Side-chain substitutions in a minibinder against a HIT domain-containing protein

The surface covered by the binder combined a patch of isoleucines, loops bearing acidic side chains, and a largely polar stretch near the C-terminus. It belonged to a HIT domain-containing protein from Candidatus Saccharibacteria. All structures and effects on binding described here were computed, not measured.

Target sequence: MEDSIFTKIIKGQIPCHKIYEDERTMAFLDISPNEQGHTLLVPKKQVDKIYELDDETYGYLWYIAKKIAVHYEATLGHRVTFQVVGVDVPHAHIHIIPYDPANHSSHAEHAEEKQARKPDHESLARTAEMLRLA

Starting binder sequence: SLYDELADIIPKIRSRRELRRMYRYLEEKAKEAKKRIEEGENVEEAKELLRDYLYAAVYVASKLA

Modelled complex:
């Protein structure tokens, strides 16, 4: 099985804005974020569909997702949402997305407009420094 | 840099089909650069290309994730 893009990140072949890493998982910022702190959490084991993970890895992944969300709410003051889409990247991943109500008002810039922008790696680096979980 | 040029283009791709096509293209270019490194051909240039292609591939994957 060929290494996924997330496996290449895990192996250090591609830089990322890391939030958390242990022996089994890694979390890093999405470089096209919908919200400040939009994070991807991945198991180090490369398995396509999240429900194909063995039960222990599946549970551990969500335990870490919960830890990150609690930390993000404490740090940013916002509710945190989770999404699993998983249709185009064949490596199980959880989106962890803070929800700032100001970004969802009728006067706010929409997610599509935000996604049209180039990555701001300086801003992402500052965000990672603020949100990194030891 | 090549990444900066690609990063200007990628946000303009709105079709998921086109994004998948770009991702495969970037992977193939990365493999070509890696082969050049392994063969000792213009190694420093090839290393820069490899980094830029892979980082652009991450950007496309982010839009697909």
């Amino acid at each position: 099985m060929e290494d996924s893009i997330f496996t290449k990140i895990i192996k250090g072949q591609i830089p990322c804005h890391k939030i958390y890493e242990d022996e089994r998982t890694m979390a890093f910022l999405d470089i096209s974020p919908n919200e400040q702190g939009h994070t991807l959490l991945v198991p180090k084991k490369q398995v396509d569909k999240i429900y194909e993970l063995d039960d222990e890895t599946y549970g551990y992944l969500w335990y870490i997702a919960k830890k990150i969300a609690v930390h993000y709410e404490a740090t940013l003051g916002h509710r945190v949402t989770f999404q699993v889409v998983g249709v185009d990247v064949p490596h199980a991943h959880i989106h962890i997305i803070p929800y700032d109500p100001a970004n969802h008002s009728s006067h706010a810039e929409h997610a599509e407009e935000k996604q049209a922008r180039k990555p701001d790696h300086e801003s992402l680096a500052r965000t990672a420094e603020m949100l990194r979980l030891a | 840099s090549l990444y900066d040029e690609l990063a200007d283009i990628i946000p303009k791709i709105r079709s998921r089909r086109e994004l998948r096509r770009m991702y495969r293209y970037l992977e193939e270019k990365a493999k070509e650069a890696k082969k050049r490194i392994e063969e000792g051909e213009n190694v420093e240039e090839a290393k820069e290309l490899l980094r830029d292609y892979l980082y652009a591939a991450v950007y496309v994957a982010s839009k697909l994730a």

The binder had 65 residues in three helices. The first ran beside target Lys118 and His121, the second formed salt bridges with target Glu2 and Asp88, and the third lay across target Ile5, Ile9, Ile14 and Ile31. Each variant was made from, and compared with, the parent sequence, meaning the best design up to that point.

1. Owing to phenylalanine in place of Tyr55, the modelled complex weakened greatly. In the parent, this third-helix tyrosine had rested against target Ile14, Pro15 and His121 and hydrogen-bonded to the histidine. The substitution removed only a hydroxyl, but the variant could not be placed reliably on the target, so the cause remained unclear. Tyrosine was retained.

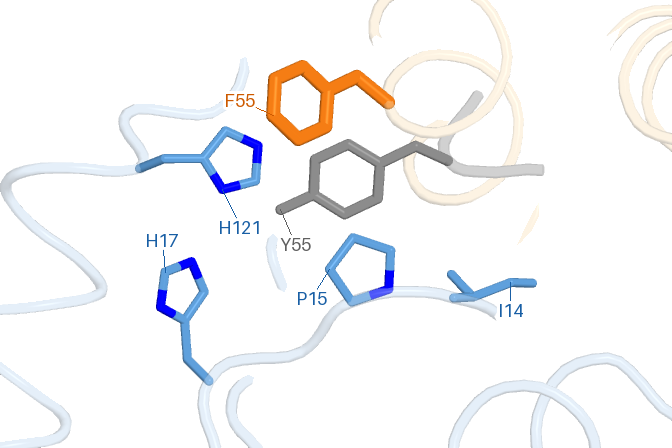
Phenylalanine in place of Tyr55, with the old side chain gray, the new one orange, and target Ile14, Pro15, His17 and His121 blue. Here and below, any dashes link polar atoms that lie close in one sampled model; the text goes by what most predictions agree on, which may be fewer bonds.

2. Relative to the parent sequence, valine in place of Ala7 with serine in place of Ala65 was predicted to favor complex formation. Binder Ala7 had only grazed target Lys118, whereas valine packed against both Lys118 and Pro119. The terminal serine preserved a backbone hydrogen bond to target His95. Added nonpolar contact from valine was a plausible explanation, though neither substitution was tested alone. Both were carried forward.

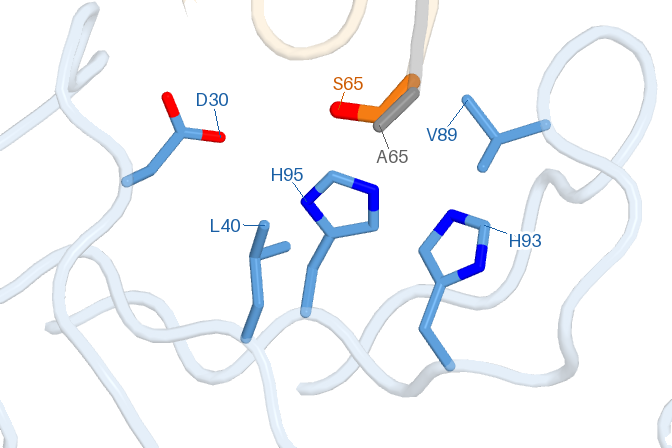
Serine in place of Ala65, near target Asp30, His93 and His95.

3. Phenylalanine in place of Leu54 and leucine in place of Val58 left the design a weaker predicted binder. Position 54 kept target Ile14 but lost Lys8, while position 58 kept target Ile5, Ile9 and Ile31 but lost Ile14. Enlarging side chains on adjacent turns of the third helix may have spoiled their joint fit, even though both stayed hydrophobic. The pair was dropped.

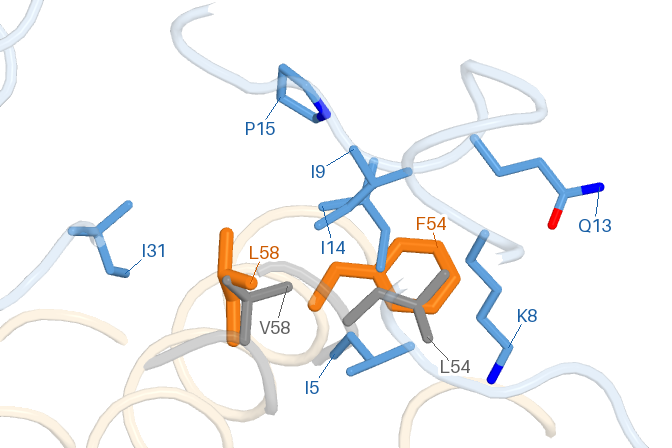
Phenylalanine in place of Leu54 and leucine in place of Val58, with target Ile5, Lys8, Ile9 and Ile14.

4. For the variant with leucine in place of Val58 and arginine in place of Leu64, computed affinity fell. Leucine met the same target isoleucines as valine had. Arginine kept the packing against target Asp88 and added a salt bridge and a hydrogen bond to its backbone, while binder Tyr59 lost touch with target Ser32. These mostly favorable-looking contacts did not explain the decline, and the parent stood.

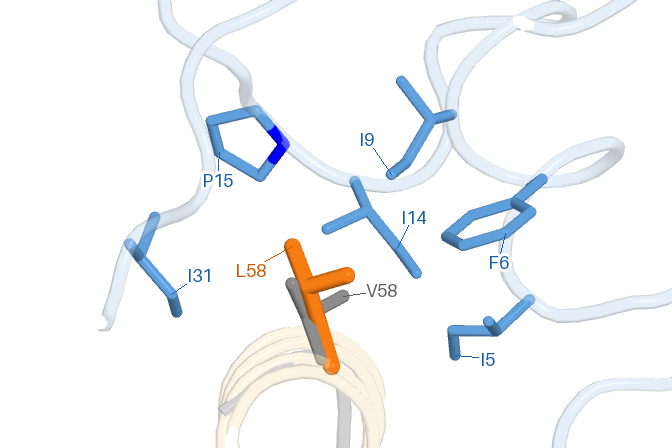
Leucine in place of Val58, among target Ile5, Ile9, Ile14 and Ile31.

5. With lysine in place of Arg21 and tryptophan in place of Tyr23, the modelled complex strengthened. On the second helix, tyrosine had scarcely reached target Ile5, but the larger indole lay against Ile5, Asp88 and Val89. Position 21 had no lasting contact before or after. The broader ring was therefore the likelier, though unproven, contributor. Both substitutions were kept, despite lost links from binder Arg14 to target Glu112 and from binder Ser65 to target His95.

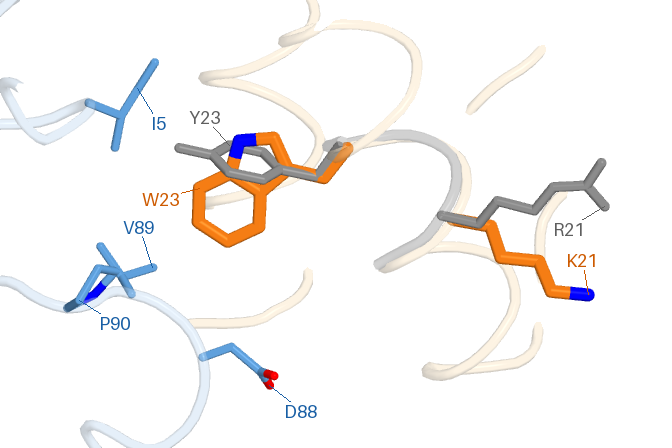
Tryptophan in place of Tyr23 and lysine in place of Arg21, with target Ile5, Asp88 and Val89.

6. Relative to the parent sequence, alanine in place of Arg16 with histidine in place of Arg20 was predicted to strongly disfavor complex formation. Both arginines had formed salt bridges with target Asp88, and no dependable arrangement emerged without them. Alanine is uncharged and histidine mostly so, which suggested that this carboxylate needed a positive partner. Neither substitution was kept.

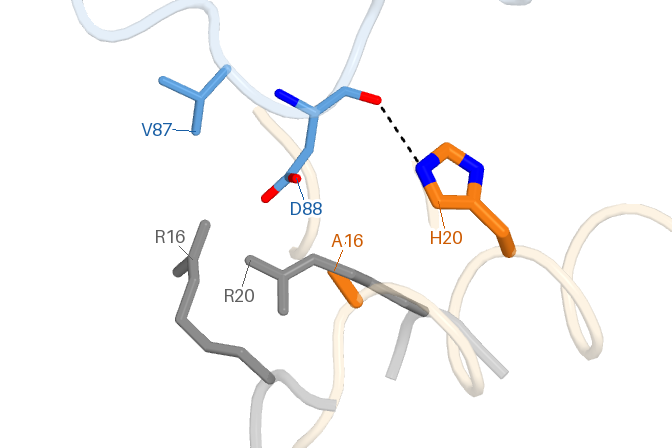
Alanine in place of Arg16 and histidine in place of Arg20, beside target Val87 and Asp88.

7. Valine in place of Tyr3 and aspartate in place of Val7 made for a weaker predicted binder. Position 3 gave up its hydrogen bond to target His121, and position 7 shifted from target Pro119 to Lys118 without forming a salt bridge. Binder Tyr55 and Tyr59 also lost packing, so the disturbance may have spread from the first helix to the third. The parent was unchanged.

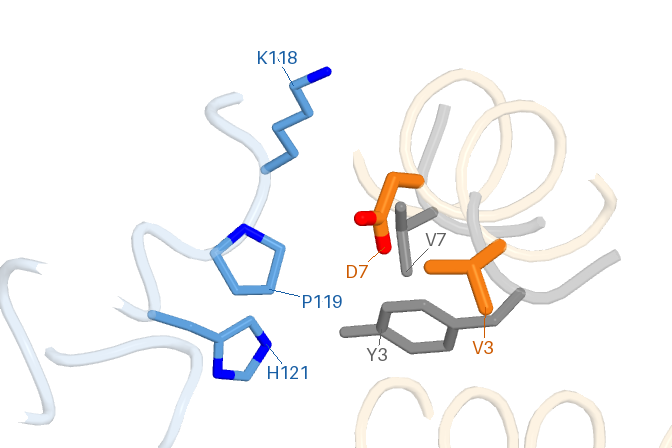
Valine in place of Tyr3 and aspartate in place of Val7, with target Lys118, Pro119 and His121.

8. For the variant with leucine in place of both Val58 and Ser62, computed affinity rose. Serine had hydrogen-bonded to target Asp30 and the Ser32 backbone; leucine instead nestled among target Phe6, Asp30, Ile31 and Leu40. Position 58 lost target Ile31, while binder Ala61 reached target Ile5 and binder Ser65 regained target His95. Burying nonpolar surface at position 62 probably outweighed the lost hydrogen bonds, although its effect was not isolated. Both leucines entered the parent.

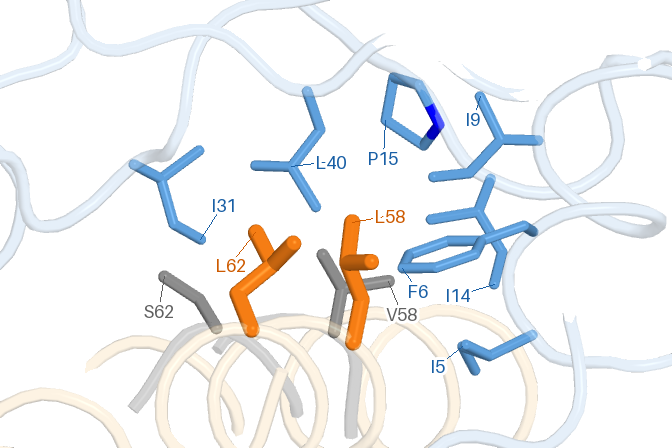
Leucine in place of Val58 and Ser62, with target Ile5, Phe6, Ile31 and Leu40.

9. Owing to serine in place of Lys63, the modelled complex weakened sharply. Lysine had hydrogen-bonded to the backbone of target Gln115, whereas serine, apparently too short to span the gap, made no persistent contact. Binder Leu54 also parted from target Lys8, and the side chain of binder Ser65 from target His95. Lysine stayed.

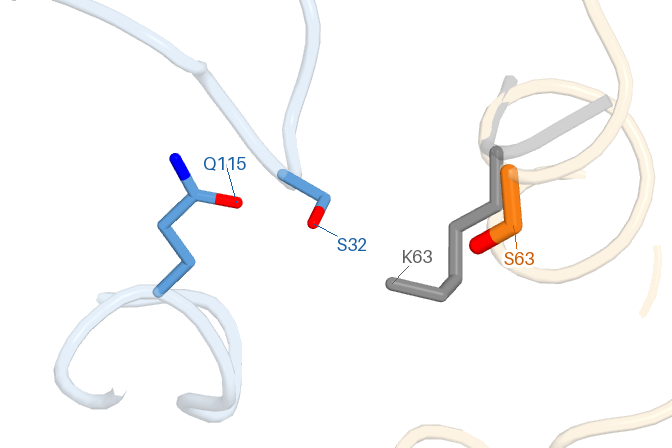
Serine in place of Lys63, near target Ser32 and Gln115.

10. Relative to the parent sequence, methionine in place of Arg16 seemed to leave predicted complex formation unaffected. The salt bridge to target Asp88 gave way to a glancing contact, and binder Tyr55 gained a hydrogen bond to target His121. Binder Arg20 was still present and may have sufficed as the partner for the carboxylate. Methionine was not adopted.

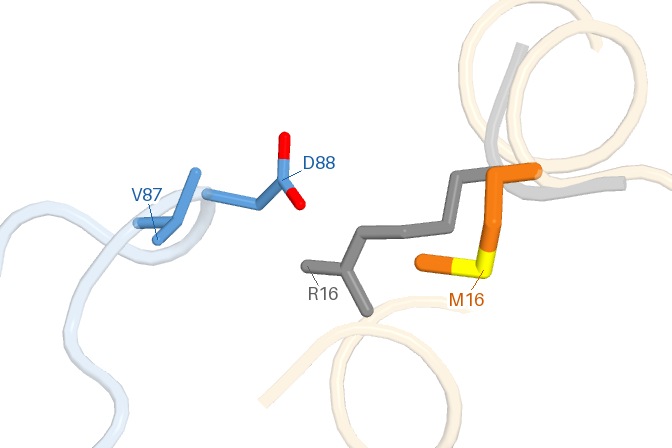
Methionine in place of Arg16, beside target Val87 and Asp88.

11. Lysine in place of Leu54 and leucine in place of Ala57 left the design a much weaker predicted binder. Position 54 moved from target Lys8 and Ile14 to Pro15, and position 57 merely brushed target Ile14 instead of Ile5. Contacts shifted along all three helices. A positive charge near target Lys8, extra bulk at position 57, or both may have displaced the binder. The variant was discarded.

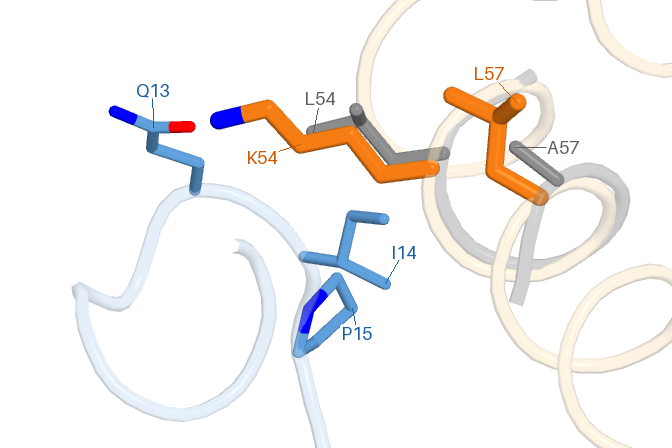
Lysine in place of Leu54 and leucine in place of Ala57, near target Gln13, Ile14 and Pro15, with the old binder laid onto the new pose.

12. For the variant with lysine in place of Leu54 and arginine in place of Lys63, computed affinity fell steeply. The new lysine touched target Ile14 and hydrogen-bonded to the Gln13 backbone, but lost Lys8. Arginine exchanged the bond to target Gln115 for packing against Ala116. This second large loss involving lysine at position 54 cast suspicion on that charge without isolating it. The parent was retained.

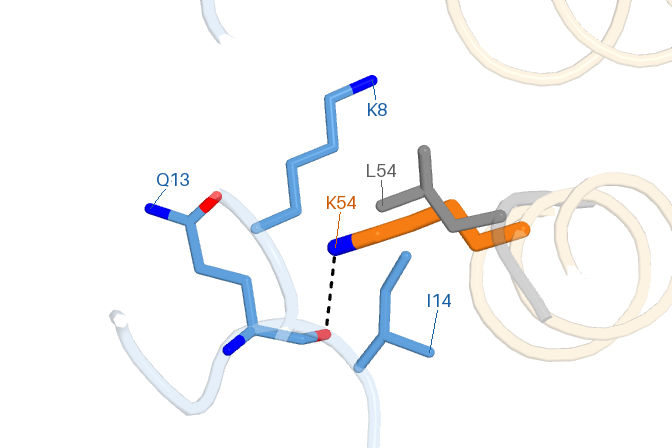
Lysine in place of Leu54, with target Lys8, Gln13 and Ile14.

13. Owing to lysine in place of Leu62, the modelled complex became far weaker. Leucine had sat among target Phe6, Asp30, Ile31 and Leu40, and the variant found no trustworthy placement. Burying a charge in this largely nonpolar pocket probably cost more than target Asp30 could repay. Leucine remained.

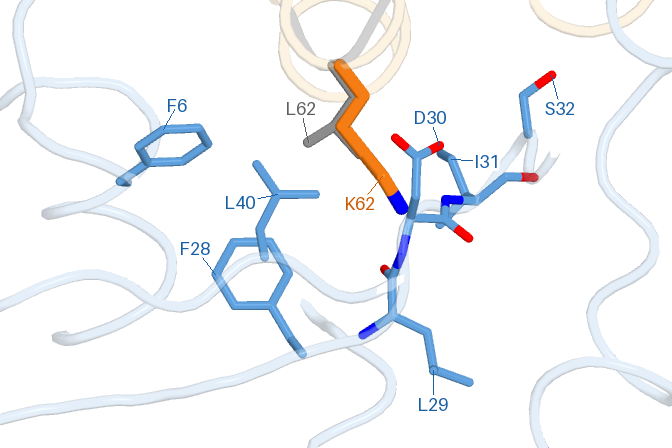
Lysine in place of Leu62, laid onto the earlier design's pose, with target Phe6, Asp30, Ile31 and Leu40.

14. Relative to the parent sequence, asparagine in place of Tyr59 with valine in place of Leu62 was predicted to disfavor complex formation. Both smaller side chains kept only target Ile31. Position 59 lost target Ser32, Pro119 and the hydrogen bond to the Arg117 backbone, while position 62 lost target Phe6, Asp30 and Leu40. Reduced reach at either site could have been responsible, and neither change was kept.

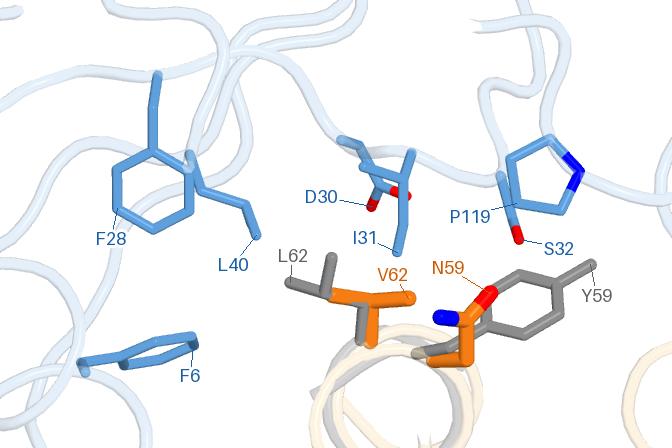
Asparagine in place of Tyr59 and valine in place of Leu62, with target Phe6, Ile31, Leu40 and Pro119.

15. Aspartate in place of Leu62 left the design a far weaker predicted binder. It still touched target Ile31, but lost Phe6 and Leu40 and brought its negative charge close to target Asp30. With both charges now having fared badly as single substitutions, the pocket appeared to prefer a hydrophobic occupant. The parent kept leucine.

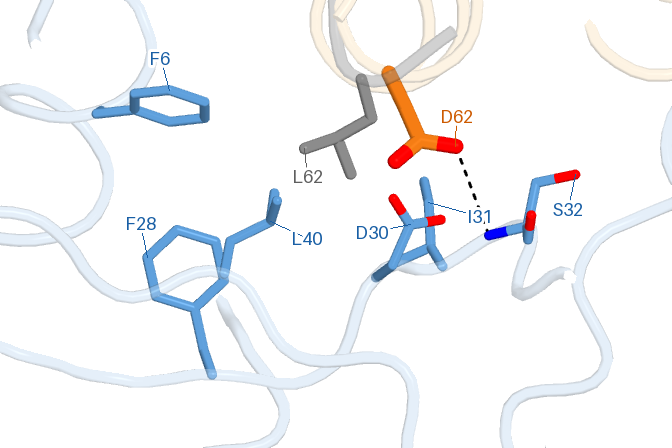
Aspartate in place of Leu62, among target Phe6, Asp30, Ile31 and Leu40.

16. For the variant with tyrosine in place of Pro11 and asparagine in place of Leu64, expected affinity fell. Like proline, tyrosine lay against target Arg117 and Lys118, and it replaced packing on Ala116 with a hydrogen bond to that residue's backbone. Asparagine hardly reached target Asp88, where leucine had packed, and binder Arg20 lost its salt bridge there. Loosening around that loop may have outweighed the new bond. Both substitutions were set aside.

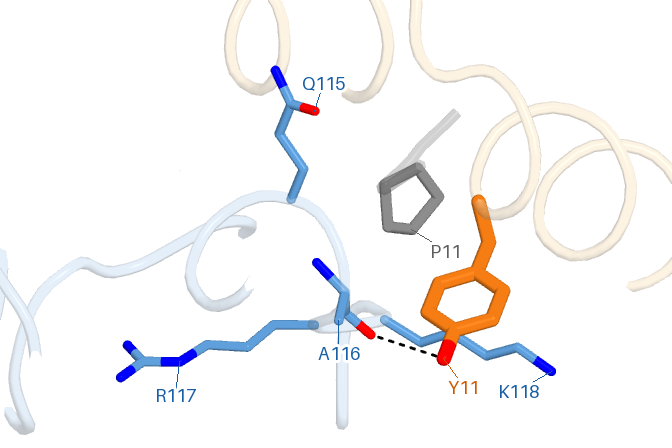
Tyrosine in place of Pro11, beside target Ala116, Arg117 and Lys118.

17. With asparagine in place of Arg20 and aspartate in place of Tyr59, the modelled complex weakened greatly. At position 20, the salt bridge to target Asp88 became a hydrogen bond. Aspartate kept target Ile31 and bonded to Ser32 but lost Arg117 and Pro119, and binder Lys63 released target Gln115. Two separate anchors thus seemed to suffer together, and the parent was retained.

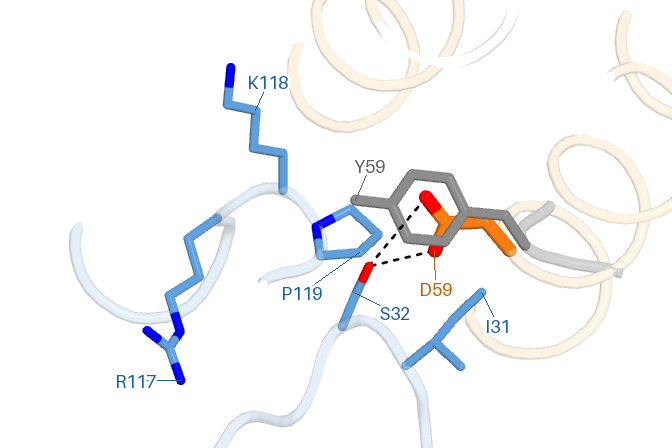
Aspartate in place of Tyr59, with target Ile31, Ser32, Arg117 and Pro119.

18. Relative to the parent sequence, methionine in place of Tyr55 was predicted to favor complex formation. Tyrosine had touched target Ile14, Pro15 and His121, whereas methionine kept only Pro15. Binder Tyr3 gained packing against target His121, and binder Leu54 lost target Lys8. A flexible side chain may have let its neighbors settle, but the contacts did not clearly explain the gain. Methionine was carried forward.

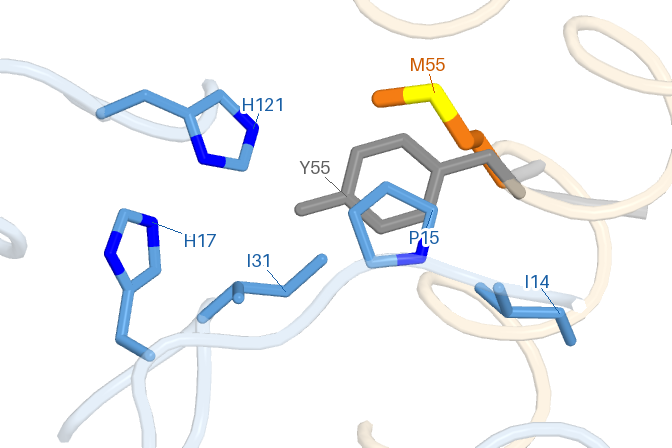
Methionine in place of Tyr55, with target Ile14, Pro15 and His121.

19. Leucine in place of Arg51 and arginine in place of Lys63 left the design an about equally good predicted binder. Position 51, previously without a stable partner, now met target Pro15. Position 63 traded hydrogen bonding with target Gln115 for packing against Ala116. The changes may each have been neutral or may have offset one another, and neither was adopted.

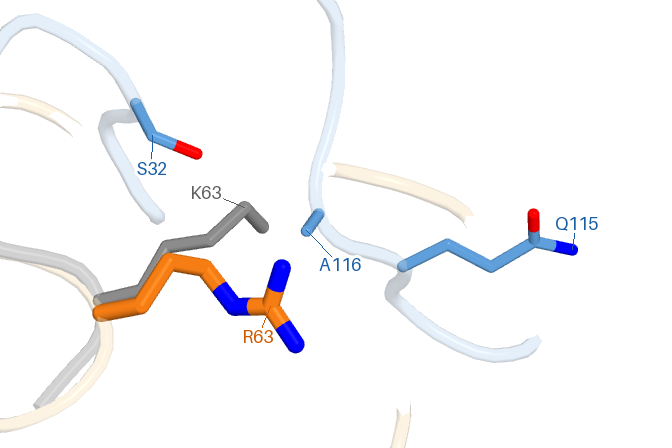
Arginine in place of Lys63, near target Ser32, Gln115 and Ala116.

The best design overall was variant 18, predicted to bind far better than the starting sequence, with a confidently modelled interface. It carried valine in place of Ala7, lysine in place of Arg21, tryptophan in place of Tyr23, methionine in place of Tyr55, leucine in place of Val58 and Ser62, and serine in place of Ala65.

Final binder sequence: SLYDELVDIIPKIRSRRELRKMWRYLEEKAKEAKKRIEEGENVEEAKELLRDYLMAALYVALKLS

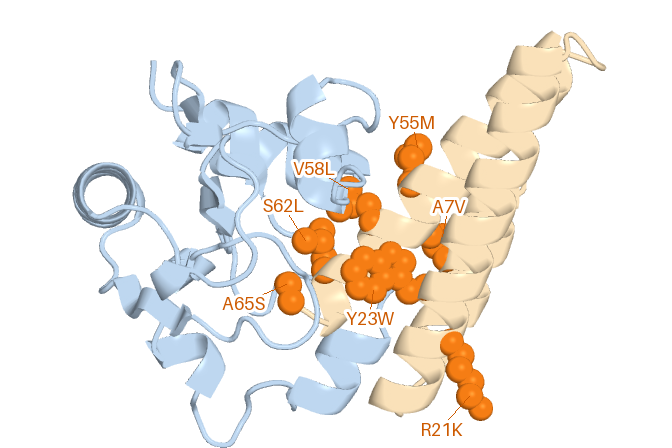
The final complex, with the target pale blue, the binder pale orange, and side chains that differ from the start as orange spheres.

Against this target, the predictions favored a hydrophobic face on the binder's third helix. Leucine at position 62 suited the pocket by target Phe6 and Leu40, aliphatic residues at 54 and 58 covered the isoleucine patch, and methionine at 55 outperformed tyrosine. Tyrosine at 59 bridged target Ile31 and Pro119, while position 63 appeared to need a long, basic side chain near target Gln115.

Around that face, the favored designs offered target Asp88 an arginine at position 20 and a leucine at 64, with the arginine at 16 more dispensable. They also held tryptophan at 23 against target Ile5 and Val89, valine at 7 against target Pro119, and tyrosine at 3 against target His121, although these preferences came from paired substitutions. The predictions argued most directly against either charge at position 62, serine at 63 and phenylalanine at 55. Paired changes further warned against lysine at 54, small polar residues at 59, and removing both arginines facing target Asp88.